Engineer: The target is [ribosomal protein bS18]-alanine N-acetyltransferase from Bacillota: MNRTHLEEVLALERLCFSNPWSYEAYRFELEDNQLAQYLVVLDAGRVVGYGGMWLIVDEAHITNIAIHPQYRRRGLGELLLRCLMARAYARGARRMTLEVRRSNHIAQRLYEKLGFKFVGYRKGYYSDNGEDALIMWKDNLQPAGAGHGQD

The starting minibinder is: NLSYEEIIEILEKAAKKIEEAEGQEQALRLAGGYTQKLVSYYLDGKISKKVFEKYKDEIMAAFMKAFHA

Folding the sequences together gives this model.
């Protein structure tokens, strides 16, 4: 992700979230936050998804993941998260964490498939409806291509 | 050069300042700034792993709470 993506990222933020991030928030993350790593998903040069994390020593903390509503359920969420995991590993992270709505069973199943495990919750975490967040951790990040055809 | 006591004083204030932030942008700037300081103190050997983990957890909880408020 770079400045040329921001207009499309902000448009996608407004589609995906009730409390979208501002231009200045993303500018800070890209230019002033040395912990931050952000990726975009492109289809024919258009931003159809994005995700980001903070790299805190050996831990990656997911900040946002969003896929355009018309591009959901095509494996792009899994692709984006696998790319974030690979980027995190390359930068020295060995664990990853995220928060997910208690009601978001689709995302929870994806994260479980990718090796994230429930470890606790944050009560009343989401301000729009007071919903709890599940805290999930993946404790064993591995290099991209782990399994068949090790690099 | 900050003393250990001065470092702890900075870190003790972080969660409250983040929770009192006016909007997402201020919360992000405060949490980003405090987390970068925390990492620097740890990698420079100025705080233990236990102290690092404690304030990391407090800062991230405060950030995510304020950020989703």
């Amino acid at each position: 992700m770079n400045r040329t993506h921001l207009e499309e990222v902000l448009a996608l933020e407004r589609l995906c979230f009730s409390n979208p991030w501002s231009y200045e928030a993303y500018r800070f993350e890209l230019e002033d936050n040395q912990l931050a790593q952000y990726l975009v998903v492109l289809d024919a040069g258009r931003v159809v998804g994005y995700g980001g994390m903070w790299l805190i020593v050996d831990e990656a903390h997911i900040t946002n993941i969003a896929i355009h509503p018309q591009y959901r359920r095509r494996g792009l969420g899994e692709l984006l998260l696998r790319c974030l995991m690979a980027r995190a590993y390359a930068r020295g992270a060995r664990r990853m964490t995220l928060e997910v709505r208690r009601s978001n069973h689709i995302a929870q199943r994806l994260y479980e498939k990718l090796g994230f495990k429930f470890v606790g919750y944050r009560k009343g975490y989401y301000s729009d409806n007071g919903e709890d967040a599940l805290i999930m951790w993946k404790d064993n990040l591995q290099p991209a291509g782990a399994g068949h055809g090790q690099d | 050069n900050l003393s250990y006591e001065e470092i702890i004083e900075i870190l003790e204030k972080a969660a409250k300042k983040i929770e009192e932030a006016e909007g997402q942008e201020q919360a992000l700037r405060l949490a980003g700034g405090y987390t970068q300081k925390l990492v620097s103190y740890y990698l420079d050997g100025k705080i233990s792993k236990k102290v690092f983990e404690k304030y990391k957890d407090e800062i991230m909880a405060a950030f995510m709470k304020a950020f989703h408020a």

Analyst: All structures here are modelled, and the binding effects are predicted from them, not measured.

Engineer: Would Arg29→Val with Ala31→Leu in the binder count as affinity-maturing?

Analyst: No, predicted affinity erodes sharply. In the binder's second helix, Arg29 rests on target Phe28, near the like-charged Arg27, and Ala31 touches target Trp54. The variant has no reliable placement, so its contacts cannot show which mutation is responsible.

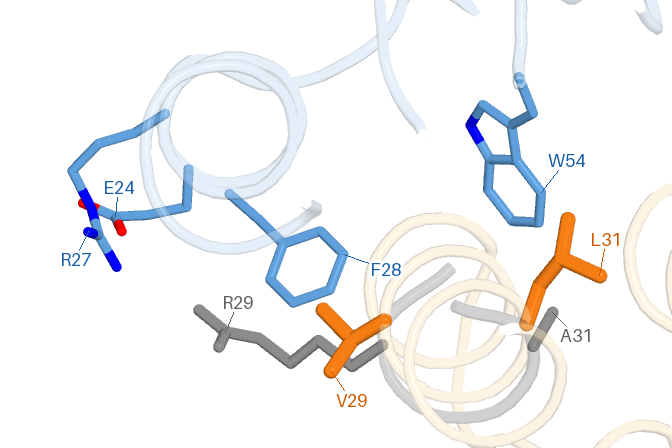
Arg29→Val and Ala31→Leu are overlaid on the earlier pose near target Phe28 and Trp54, with old side chains gray, new ones orange and target residues blue. Each close-up shows one of several predicted models, with close polar atoms joined by dashes; the text goes by what most predictions agree on, which may be fewer bonds.

Engineer: Gain, loss or no change from Val39→Tyr?

Analyst: A large predicted loss. Binder Val39 sits against target Val57, and with tyrosine the binder's position becomes uncertain. The ring may be too bulky for this spot.

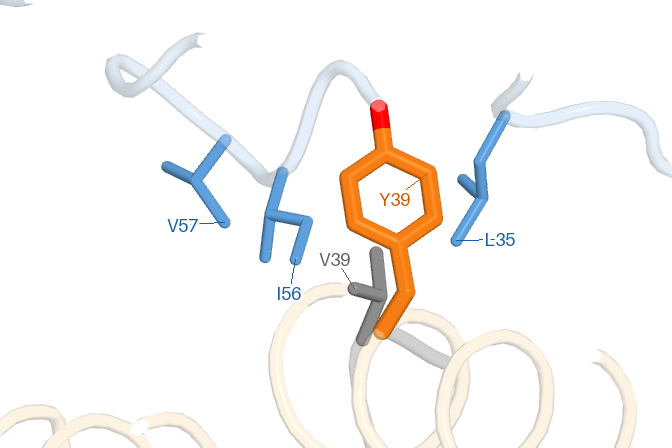
Val39→Tyr is shown beside target Leu35, Ile56 and Val57.

Engineer: Do Leu28→Trp and His68→Val strengthen the binder's hold?

Analyst: No, modelled binding gets much weaker. Binder Leu28 nestles among target Trp21, Ala25, Phe28, Glu29 and Trp54, while binder His68 meets target Tyr125 and Ser127. Tryptophan might overfill the leucine's site, but no dependable pose emerges to support that.

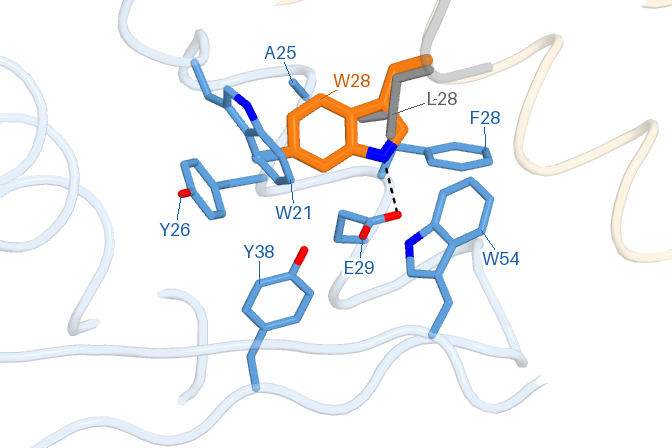
Leu28→Trp is shown among target Trp21, Phe28 and Trp54.

Engineer: Is Gly32→Ala an upgrade?

Analyst: Yes, a large predicted upgrade, and it becomes the working design. Glycine only grazes target Asn33, Leu35 and Trp54, whereas alanine packs against target Phe28 and Trp54. Its methyl group probably fills a small gap and steadies the second helix. Binder Gln24 and Phe63 also gain contact with target Trp21.

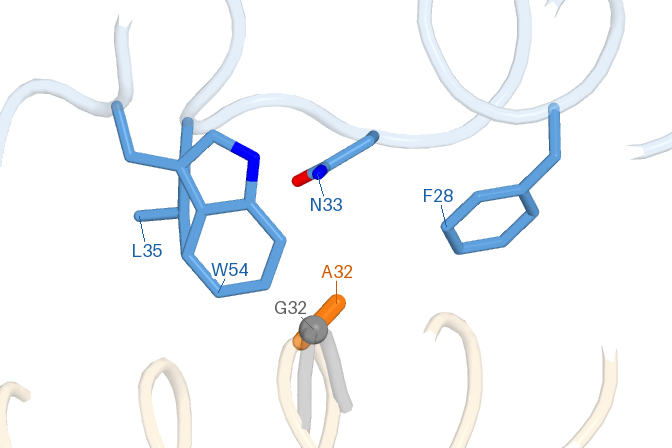
Gly32→Ala is shown with target Phe28, Asn33, Leu35 and Trp54.

Engineer: Would Lys56→Arg with Met64→His mature affinity?

Analyst: Yes, computed affinity improves, and both third-helix mutations carry forward. Arginine keeps lysine's salt bridge to target Glu59 and trades contact with target Ile56 for Trp137, whose ring may suit its flat, charged tip. Position 64 stays on target Tyr125 and exchanges Thr63 for Glu99. Either mutation could supply the benefit.

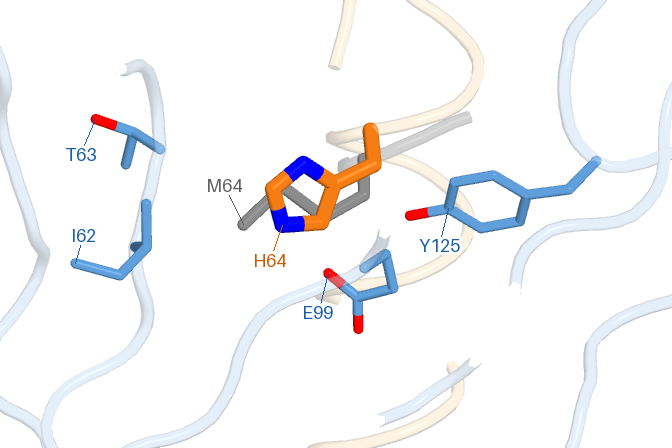
Met64→His is shown near target Thr63, Glu99 and Tyr125.

Engineer: Gain, loss or no change from Phe52→Leu, Phe63→Tyr and Ala69→Leu?

Analyst: A predicted loss. Binder Phe52 covers target Ile56 and Val57, but leucine hardly reaches Val57. Tyr63 keeps the old ring's partners, and Leu69 trades target Tyr126 for Ser127 and a backbone hydrogen bond to Asn19. Lost packing at position 52 is a plausible cause, though not isolated.

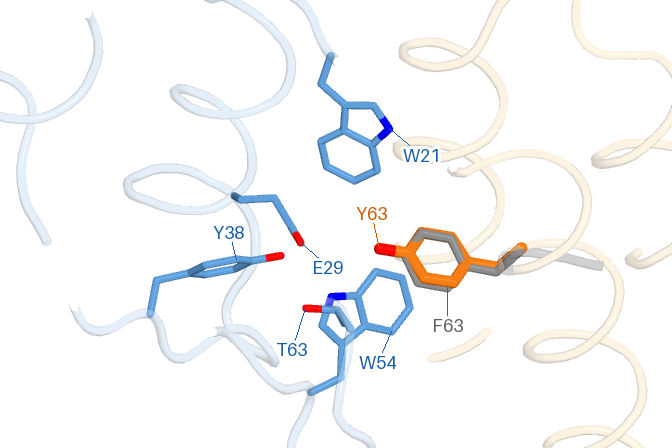
Phe63→Tyr is shown with target Trp21, Trp54 and Thr63.

Engineer: Do Gln24→Val, Leu28→Phe and His64→Tyr tighten the hold?

Analyst: No, binding is expected to weaken. Valine gives up glutamine's hydrogen bonds to the backbone of target Pro20 and Ser22. The new phenylalanine adds contact with target Trp21, which binder Phe63 loses, and Tyr64 hydrogen-bonds to target Ile62's backbone. Lost bonds or crowding may outweigh the additions.

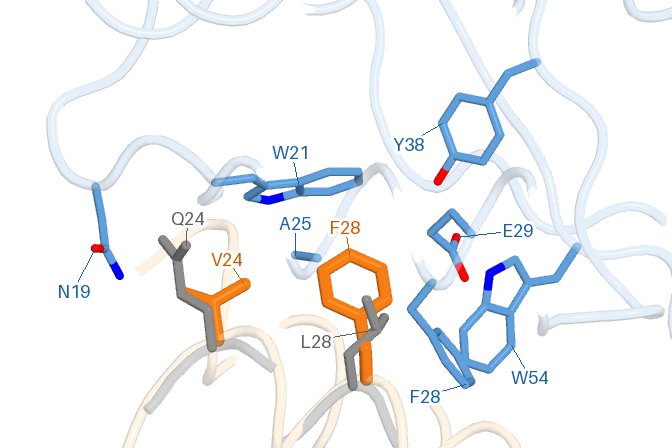
Leu28→Phe and Gln24→Val are shown near target Trp21, Phe28 and Trp54.

Engineer: Is Val39→Phe with Ala66→Ser an upgrade?

Analyst: No, a steep predicted downgrade. Position 39 still meets target Val57, and position 66 still only brushes target Asn19, so these contacts explain little. Binder Lys49 does approach the like-charged target Arg95. Both aromatic replacements at 39 accompany large losses, suggesting limited room.

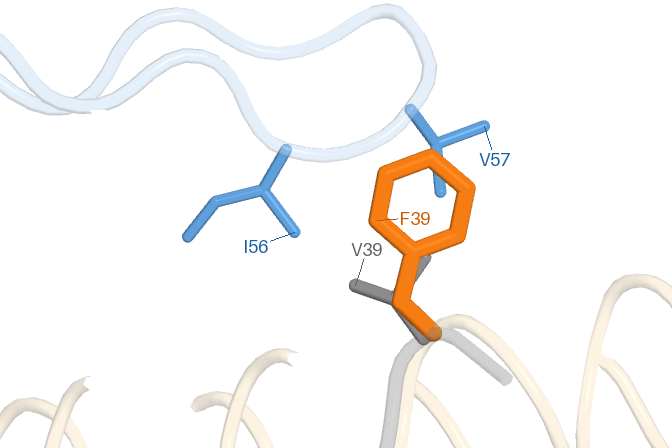
Val39→Phe is shown beside target Ile56 and Val57.

Engineer: Would Asn1→Met with Ala32→Pro be affinity-maturing?

Analyst: No, modelled affinity erodes. Position 1 has no lasting target contact either way. Proline keeps target Trp54 but swaps Phe28 for Asn33, and binder Leu28 comes off that tryptophan. Lacking a backbone amide hydrogen, proline probably distorts the helix.

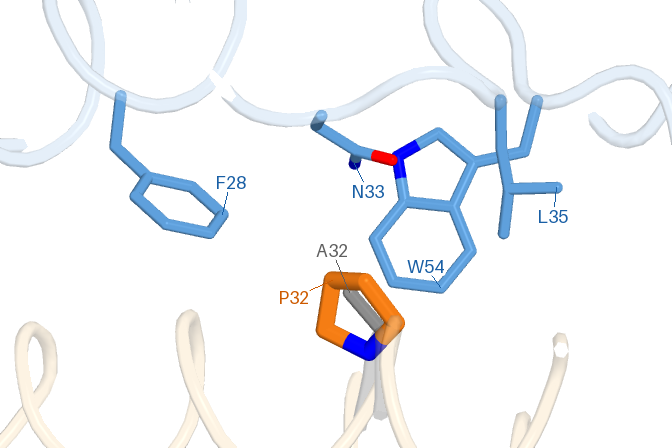
Ala32→Pro is shown with target Phe28, Asn33 and Trp54.

Engineer: Gain, loss or no change from Ala31→Leu, Phe52→Leu and Ala66→Tyr?

Analyst: A computed loss. Leu31 retains alanine's contact with target Trp54, but binder Met60 and Phe63 lose theirs. Leu52 again falls away from target Ile56 and scarcely meets Val57. Tyr66 gains a backbone hydrogen bond to target Trp21, apparently too little to offset the poorer packing.

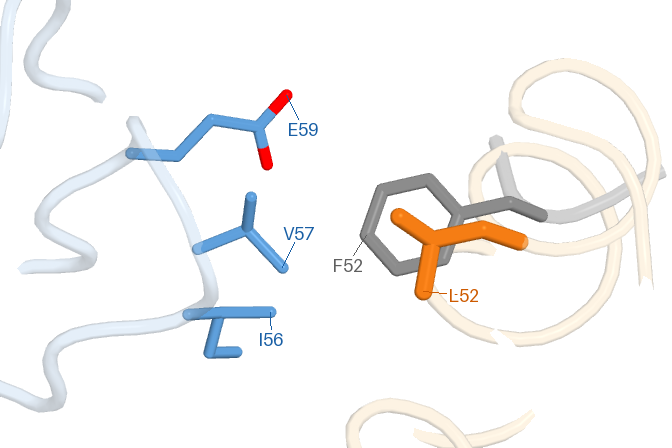
Phe52→Leu is shown near target Ile56, Val57 and Glu59.

Engineer: Does Arg29→Leu strengthen binding?

Analyst: No, predicted binding stays roughly where it was, so arginine remains. Leucine still lies against target Phe28 but loses the salt bridge to target Asp32. That bridge seems dispensable, perhaps because water competes for the charges.

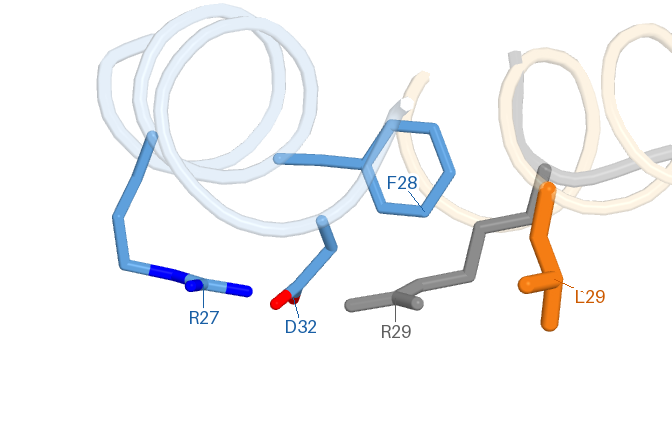
Arg29→Leu is shown with target Arg27, Phe28 and Asp32.

Engineer: Is the variant with Gln24→Lys, His64→Met and Phe67→Met an upgrade?

Analyst: Yes, a predicted upgrade, and all three enter the working design. Position 24 shifts its hydrogen bonding from the backbone of target Pro20 and Ser22 to that of Asn19. Met64 leaves target Glu99 for Thr63 while keeping Tyr125. Met67 preserves the packing against target Trp21 and adds a backbone hydrogen bond to it. This variant alone cannot divide the credit.

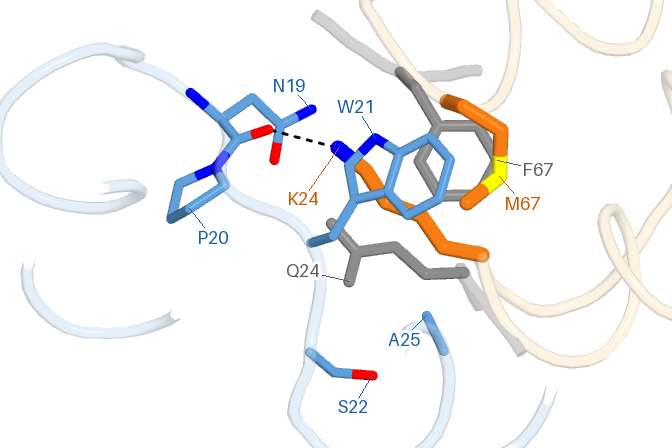
Gln24→Lys and Phe67→Met are shown near target Asn19, Pro20, Trp21 and Ser22.

Engineer: Would Ala32→Pro with Arg56→Lys mature affinity?

Analyst: No, predicted affinity falls a long way. Proline keeps alanine's partners and adds target Asn33, but binder Leu28 again loses target Trp54, and binder Arg29 leaves target Phe28. Lysine holds the bridge to target Glu59 but gives up Trp137. Helix distortion and that lost contact may both contribute.

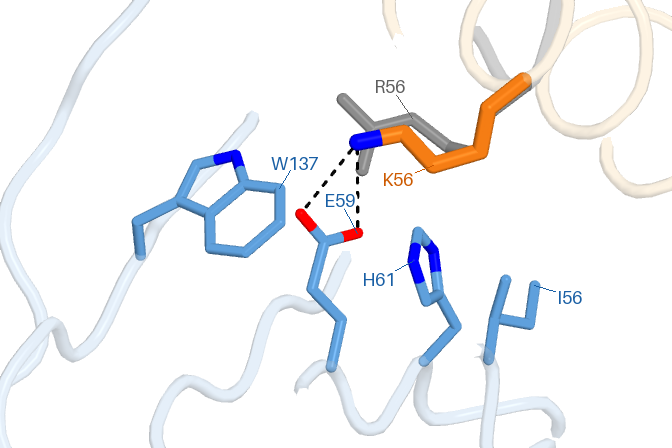
Arg56→Lys is shown with target Ile56, Glu59, His61 and Trp137.

Engineer: Gain, loss or no change from Leu2→Ser, Glu5→Asp and Ala61→Lys?

Analyst: Essentially no predicted change, and none is kept. Positions 2 and 5 make no consistent target contact before or after. Lys61 touches target Arg122 as alanine does, and its flexibility may soften the repulsion between their charges.

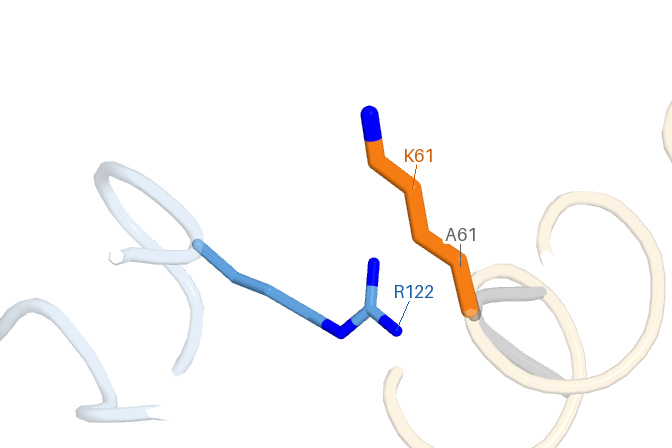
Ala61→Lys is shown beside target Arg122.

Engineer: Do Phe52→Trp and Ala61→Asp strengthen the grip?

Analyst: No, computed binding weakens. Trp52 keeps target Ile56 and Val57, and Asp61 adds a salt bridge to target Arg122, so the local contacts do not explain it. Elsewhere, binder Arg29 loses its bridge to target Glu24 and binder Arg56 loses target Trp137, possibly reflecting a shifted fit.

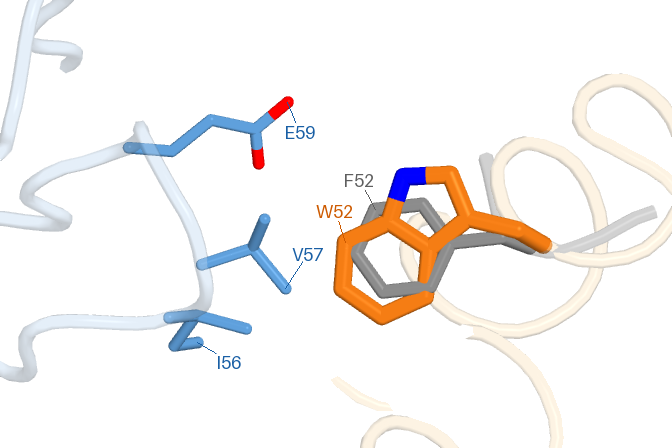
Phe52→Trp is shown near target Ile56, Val57 and Glu59.

Engineer: Is Lys24→Gln an upgrade?

Analyst: No, more of a sidegrade in the predictions, so lysine stays. Glutamine bonds to the backbone of target Pro20 and Ser22 instead of Asn19, and still touches Trp21. This suggests the earlier three-mutation gain comes mainly from one or both methionines.

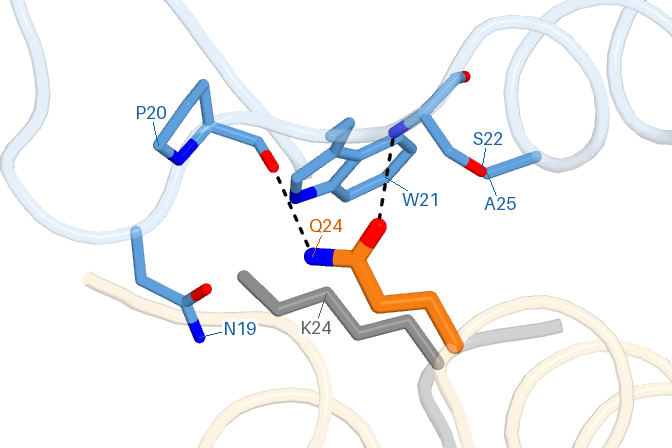
Lys24→Gln is shown with target Asn19, Pro20, Trp21 and Ser22.

Engineer: Which design ranks best overall?

Analyst: The one carrying Gln24→Lys, Gly32→Ala, Lys56→Arg and Phe67→Met, predicted to bind far better than the start: NLSYEEIIEILEKAAKKIEEAEGKEQALRLAAGYTQKLVSYYLDGKISKKVFEKYRDEIMAAFMKAMHA

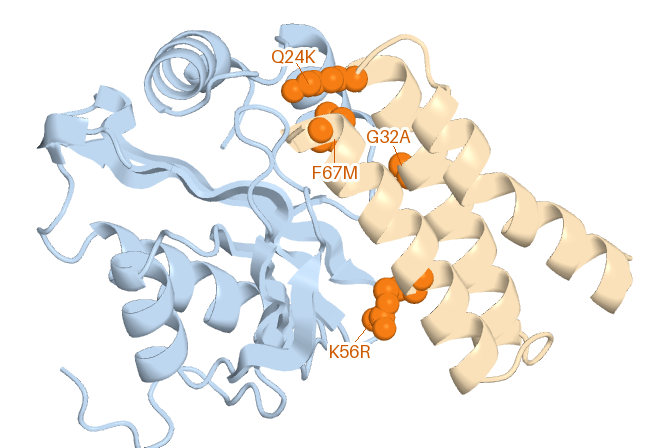
The final complex shows the target in pale blue and the binder in pale orange, with side chains that differ from the start as orange spheres.

Engineer: What does this target want from a binder?

Analyst: The predictions favor closely fitted nonpolar packing from two helices. The clearest preference is alanine at binder position 32, joining Leu28 against target Phe28 and Trp54. Around target Ile56 and Val57, they favor a compact Val39 and an aromatic Phe52 on the binder.

With less certainty, because the mutations come in groups, they favor binder Arg56 at target Glu59 and Trp137, and flexible methionines at 64 and 67 against target Tyr125 and Trp21. Binder position 24 accepts lysine or glutamine, both able to hydrogen-bond to the target backbone, and 29 accepts arginine or leucine.

They disfavor glycine or proline at 32 and aromatic rings at 39. Variants that enlarge 28 or 31, or put leucine or tryptophan at 52, also rank lower, though always alongside other mutations.